# Side-chain chemistry at a minibinder interface with a Leifsonia head-tail adaptor protein

An exposed strand poses two chemical problems for a binder: its backbone needs hydrogen-bond partners, and its mixture of polar and nonpolar side chains needs suitable neighbours. The head-tail adaptor protein from unclassified Leifsonia presented such a strand to a 66-residue minibinder.

Target sequence: MDATWLRSPEEPTWDRGGQTVYRVRLWARPPEPYTGWNLDDWEVTATAVTEVIAWAEQEAARLRGGRCEVFVQATDHGTLRDGTLAEQVHHIRVYGEPADTAATETVLTFRTE

Starting binder: NNNEEELSRIWDLKIIEEPLSGGLVKVEFRLRRRGRPERLVRQRSRATQAQVAAIADEIIAAAKAQ

Here is the predicted structure of the unmutated complex.
């Protein structure tokens, strides 16, 4: 981590919005003998990211092998070449790590007569 | 050959899952007798884990009924 003190910063325009939209991904393990991950998505609106993180961790703790990820939803507004106003929505991870989204394999072995 | 006969009685059901939103999975079911190549016997683009378990039970029951 690197931190830089701003001695004489230019005055920015600050966001005055009271609430921010977050995307939360909750991951759970399926019951045995199955392997892999089950995924549940939430949209959460809050004034502080610390509230969202606390909620996400609490929900994950209730899940079997639970994990969470928290994303800030950021919206860009722009103008296309033809003058049309456009909106792009981005999800920026601010907490947690991606669970393994690769396919997982379960093998059930059995015998016949 | 007794080893080949024993292998032909042993089956592997491979269940390959990829997570989707909403608690769903994309799933393939691949079945083989040991000593033989596997084949795809079922797939679902969207399934609950309960549905995956039910399909697995069906495939195993069908193989045992042969």
């Amino acid at each position: 981590m690197d931190a830089t003190w701003l001695r004489s910063p230019e005055e920015p325009t600050w966001d005055r919005g009271g609430q921010t939209v977050y995307r939360v991904r909750l991951w759970a393990r399926p019951p045995e003998p199955y392997t892999g991950w089950n995924l549940d998505d939430w949209e959460v609106t809050a004034t502080a990211v610390t509230e969202v993180i606390a909620w996400a961790e609490q929900e994950a703790a209730r899940l079997r092998g639970g994990r969470c990820e928290v994303f800030v939803q950021a919206t860009d507004h722009g103008t296309l070449r033809d003058g049309t106003l456009a909106e792009q929505v981005h999800h920026i991870r601010v907490y947690g790590e991606p669970a393994d989204t690769a396919a997982t394999e379960t093998v059930l072995t059995f015998r016949t007569e | 050959n007794n080893n080949e006969e024993e292998l032909s009685r042993i089956w592997d059901l491979k269940i390959i899952e990829e997570p989707l939103s909403g608690g769903l999975v994309k799933v393939e079911f691949r079945l083989r007798r040991r000593g033989r190549p596997e084949r795809l016997v079922r797939q679902r683009s969207r399934a609950t884990q309960a549905q995956v378990a039910a399909i697995a039970d069906e495939i195993i029951a069908a193989a045992k009924a042969q």

In the starting model, the binder's first strand and the residues preceding it paired with the target between Thr104 and Thr112. A script made each candidate by editing the working design, the best binder so far. All structures and outcomes were computed, so each verdict reflects a predicted interface and not a measured affinity.

## The paired strand and its neighbours

The first candidate was E18R+K26R+R39V, with one edit in each binder strand. Glu18 had grazed target Thr101 and Ala103, while Lys26 and Arg39 had no stable contacts. Predicted binding was improved, and all three edits were kept. Arg18 hydrogen-bonded to the backbone of target Thr101 and lay against Ala103. This long hydrogen-bond donor may have helped, although its contribution was not isolated.

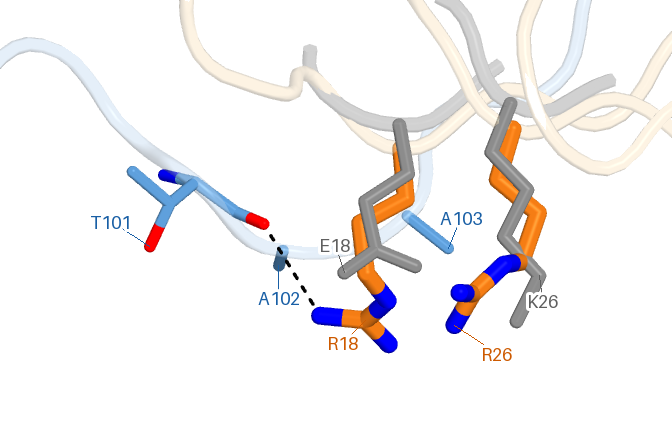
E18R and K26R near target Thr101, Ala102 and Ala103, with old side chains gray, new ones orange and target residues blue. The close-ups each come from a single predicted structure, whose polar contacts are dashed; only those that persist from model to model count as bonds in the text.

In W11P+S21A+Q43E, loop residue Trp11 had rested on target Phe110 and Thr112, Ser21 had brushed target Leu39 and Asp41, and third-strand Gln43 had no partner. The combination was expected to enhance affinity and became the working design. In a shifted pose, Pro11 retained the backbone bond to target Phe110, while Ala21 met target Pro30 and bonded to the Trp37 backbone. Glu43 formed salt bridges with target Arg23 and Arg25, plausibly outweighing repulsion from nearby Asp41.

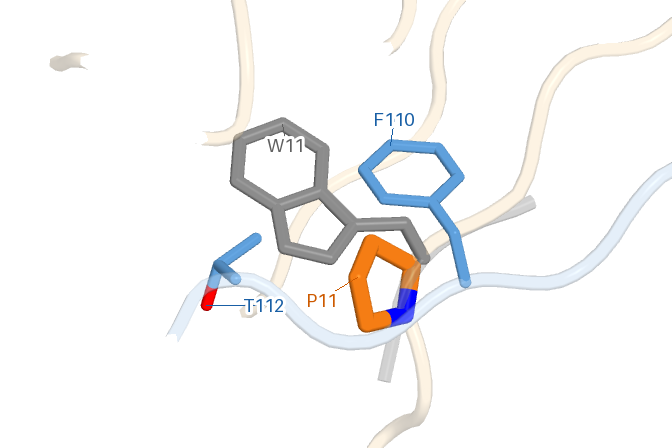
W11P beside target Phe110 and Thr112.

L7E+K14R+R46K altered first-strand Lys14, which had a salt bridge to target Glu105, and two residues without steady contacts, helical Leu7 and loop Arg46. Predicted binding was greatly reduced. Arg14 kept the bridge, and although binder Val41 lost target His90, the contacts did not explain so large a decline.

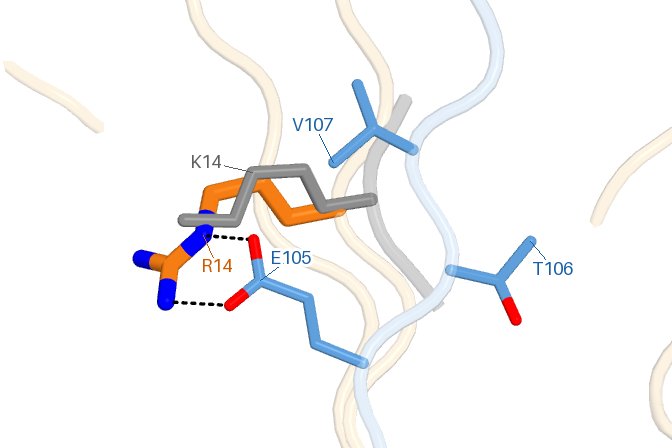
K14R with target Glu105, Thr106 and Val107.

I10L+L13Q+V41Q changed Ile10 and Val41, which touched target Thr109 and His90 respectively, and Leu13, whose backbone paired with target Leu108. The candidate was predicted to be strongly deleterious and gave no reliable pose. Exchanging two hydrophobic strand residues for polar amides may have weakened packing.

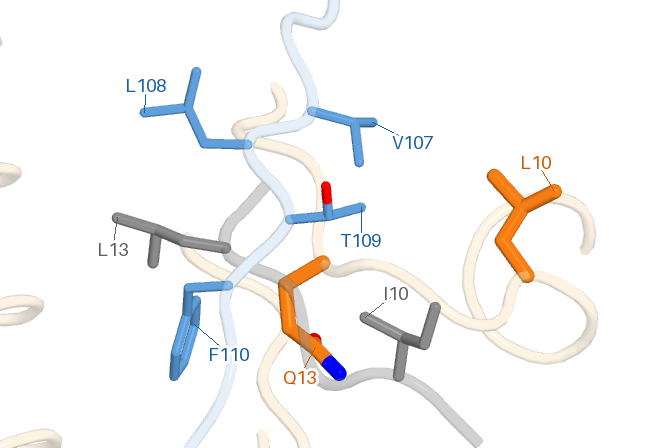
L13Q and I10L along target Val107 to Phe110.

L7E+K14R revisited the noncontacting Leu7 and the Lys14 bridge to target Glu105, leaving binder Arg46 intact. Predicted binding fell sharply, and the complex could not be placed with confidence. R46K was thus unnecessary for such a loss, but the other two edits remained unseparated.

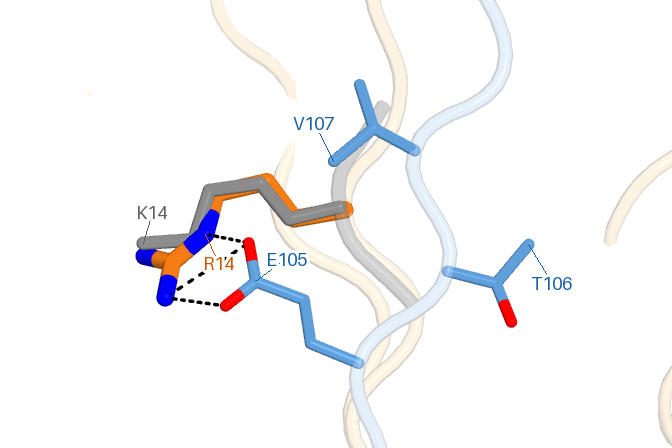
K14R opposite target Glu105 to Val107.

## The binder's sheet and second helix

R32K+A63M replaced second-strand Arg32, marginally in contact with target Val107, and helical Ala63, which sat against target Phe110. It was expected to reduce affinity severely. No dependable pose emerged, so crowding by the larger methionine remained conjecture.

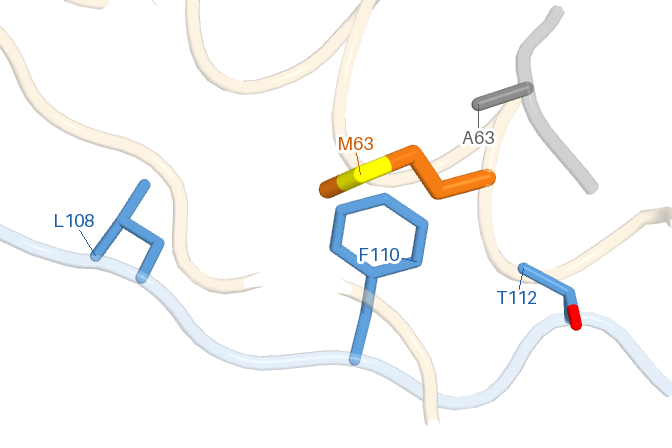
A63M near target Leu108, Phe110 and Thr112.

L13M+R18K+R26V involved the backbone partner of target Leu108 and two binder arginines. Arg18 now lay against target Trp27 and Pro98, while Arg26 touched target Pro9 and Leu39 and paired with Asp41. A large loss of binding was predicted, with the pose unresolved. Valine could not preserve that salt bridge, which offered one possible cause.

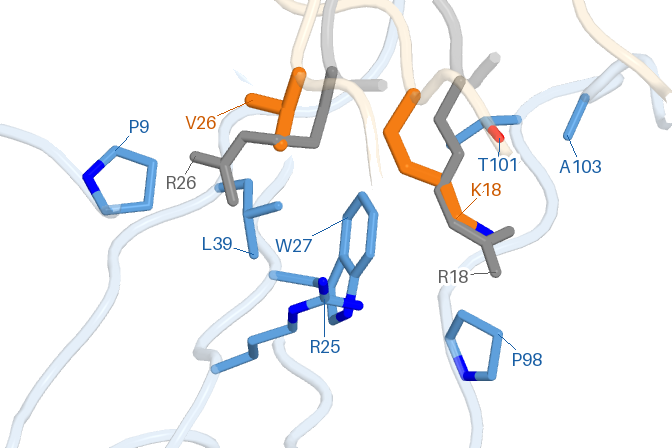
R18K and R26V among target Pro9, Arg25, Trp27, Leu39 and Pro98.

Before P19L+E28W+L40I, Pro19 contacted target Thr101 and Ala102, Glu28 bridged to target Arg25, and Leu40 paired its backbone with target His91. These strand edits were predicted to be highly deleterious. No trustworthy geometry resulted, though removing the arginine's countercharge may have contributed.

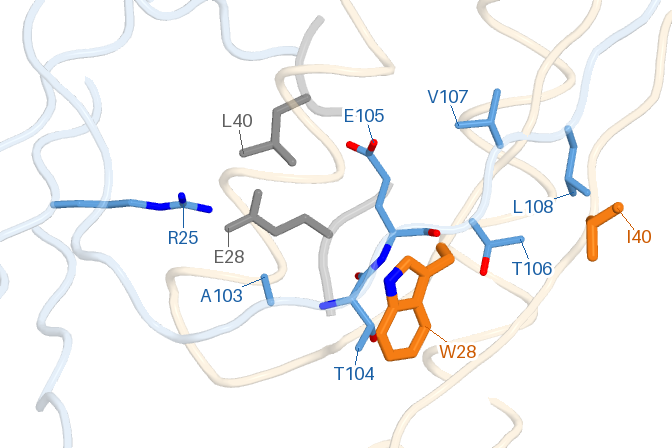
L40I and E28W with target Arg25 and Ala103 to Leu108.

I10M+E43Q+A63T edited the binder's contacts with target Thr109, the Arg23 and Arg25 pair, and Phe110, respectively. Predicted binding was much reduced. The pose shifted, and Met10 and Thr63 kept their partners while Gln43 held none. Since glutamine is similar in size to glutamate, this suggested that charge mattered at binder position 43.

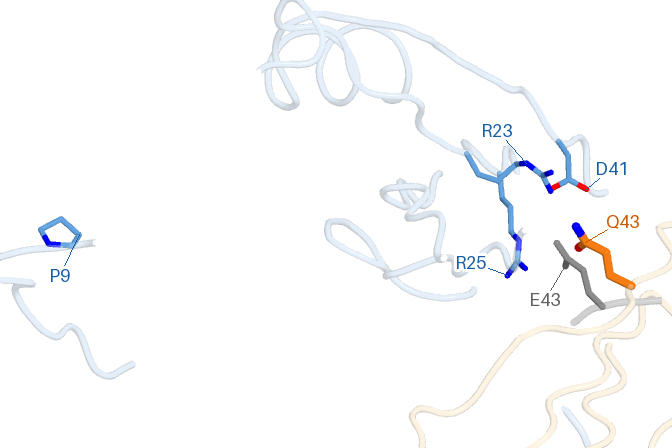
E43Q beside target Pro9, Arg23, Arg25 and Asp41.

L7E+R30W combined an edit at the noncontacting Leu7 with one at second-strand Arg30, which lay near target Arg25 and Arg93. The pair was predicted to be beneficial and was carried forward. Glu7 made no lasting contact, whereas Trp30 packed against target Phe71 and Arg93. The indole probably relieved repulsion between positive charges while supplying a broad packing surface.

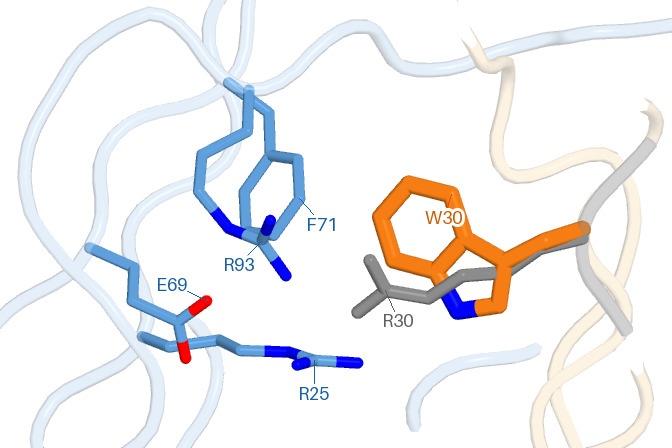
R30W among target Arg25, Glu69, Phe71 and Arg93.

## The target's terminal strand and Pro9 loop

K14R+R46K was applied to this working design, in which Lys14 lay against target Glu105 and Val107 and Arg46 had no partner. Predicted binding was essentially unchanged, and the edits were not kept. Arg14 formed a salt bridge with target Glu105. This candidate differed from the much poorer L7E+K14R+R46K only by Trp30, which supported a benefit from the tryptophan itself.

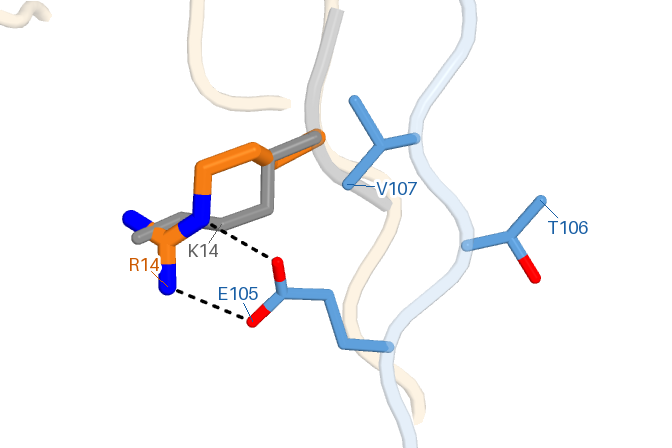
K14R alongside target Glu105, Thr106 and Val107.

P11W+F29Y restored tryptophan where Pro11 touched target Phe110 and added a hydroxyl to the noncontacting Phe29. Modelled binding dropped steeply. Trp11 contacted target Phe110 and Thr112 and Tyr29 found no partner, while binder Pro37 and Val41 lost target Ile92 and His90. Gains along the terminal strand may have come at the expense of packing elsewhere.

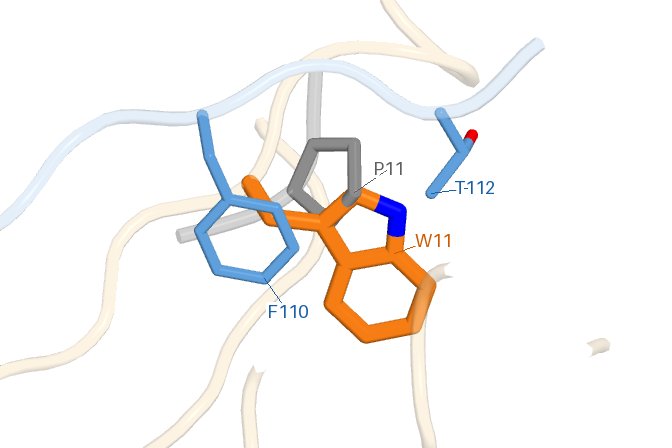
P11W next to target Phe110 and Thr112.

K14E+S45A reversed the charge beside target Glu105 and trimmed loop residue Ser45, which touched target Pro9 and hydrogen-bonded to Glu10. It was expected to reduce affinity greatly and yielded no credible pose. Repulsion between binder Glu14 and target Glu105 was a plausible contributor.

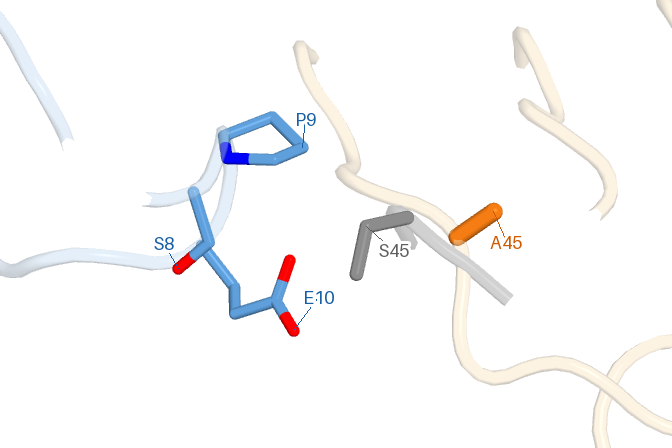
S45A by target Ser8, Pro9 and Glu10.

K14L+L20F+K64H changed Lys14 again, together with Leu20, which rested on target Trp27 and Leu39, and helical Lys64, which lay against target Phe110. The set was predicted to be strongly deleterious. With the pose uncertain, neither the lost charges nor the added bulk could be singled out.

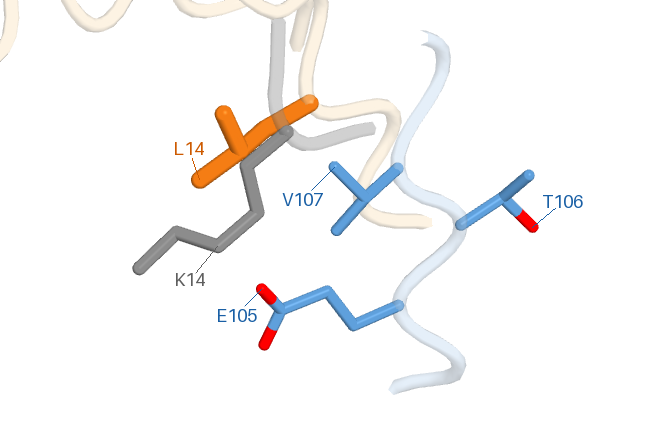
K14L facing target Glu105, Thr106 and Val107.

In E43F+A61I, Glu43 had bridged target Arg23 and Arg25, while helical Ala61 had no regular contact. Predicted binding was reduced. Phe43 lay against target Pro9 and Glu10, and Ile61 reached target Arg81, but the new packing apparently did not repay the lost salt bridges.

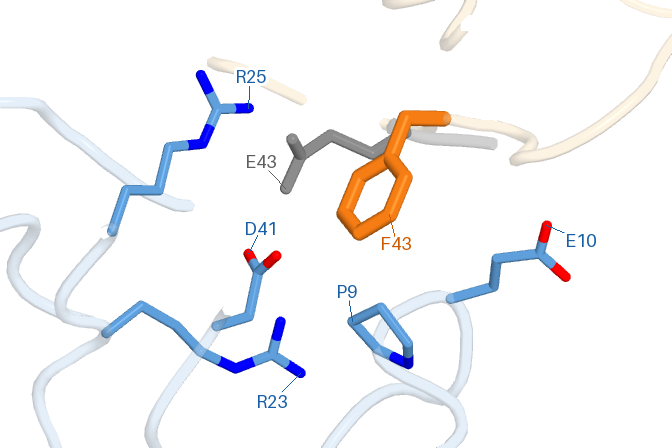
E43F with target Pro9, Glu10, Arg23, Arg25 and Asp41.

## Backbone pairing at the sheet edges

I15V+L40I+V41T altered the backbone partners of target Thr106 and His91, and the valine touching target His90. Predicted binding was greatly reduced, and no pose was secure. The earlier contacts did not readily explain this response to modest edits, though side-chain shape may have mattered.

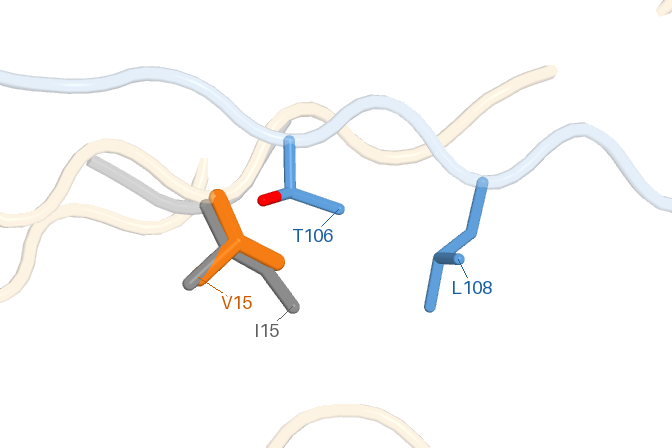
I15V near target Thr106 and Leu108.

L13G+A61V+A63R replaced Leu13, paired with target Leu108, the noncontacting Ala61, and Ala63, adjacent to target Phe110. A large reduction in affinity was expected. Gly13 and Arg63 kept those contacts and Val61 grazed target Arg81, but binder Asp12 took over from Pro11 at target Phe110. Glycine's flexibility or arginine's bulk may have distorted the pairing.

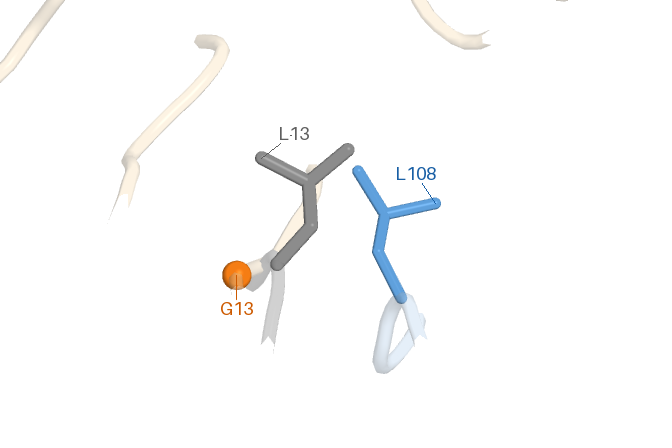
L13G opposite target Leu108.

## What the target asks of a binder

The best design came from the L7E+R30W candidate and carried L7E+W11P+E18R+S21A+K26R+R30W+R39V+Q43E in all. Its predicted binding was greatly improved over the start, and its interface was modelled with confidence.

Final binder: NNNEEEESRIPDLKIIERPLAGGLVRVEFWLRRRGRPEVLVRERSRATQAQVAAIADEIIAAAKAQ

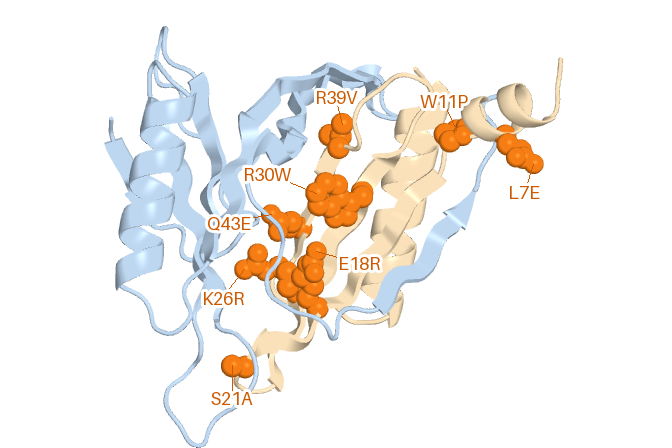
The final complex, with the target pale blue, the binder pale orange and side chains that differ from the start as orange spheres.

The predictions favored a sheet paired at both edges, with binder positions 11, 13, 15 and 17 bonding to the backbone of target Phe110, Leu108, Thr106 and Thr104, and position 40 to target His91. The best-supported side-chain preferences were tryptophan at 30, against target Phe71 and Arg93, and a carboxylate at 43, facing target Arg23 and Arg25. The favored model also matched binder Arg18, Arg26 and Glu28 with target Asp100, Asp41 and Arg25. Nonpolar packing came from binder Leu20 on target Trp27, Val39 and Val41 on target His90, and Pro11, Leu31, Ile60 and Ala63 around target Phe110.

The predictions disfavored a positive charge at 30, loss of charge at 26, 28 or 43, an acid at 14, polar residues at 41, replacement of Leu13 or Leu40, and enlargement of Ala63. Most of these cautions arose from combined edits and remain tentative for any single position.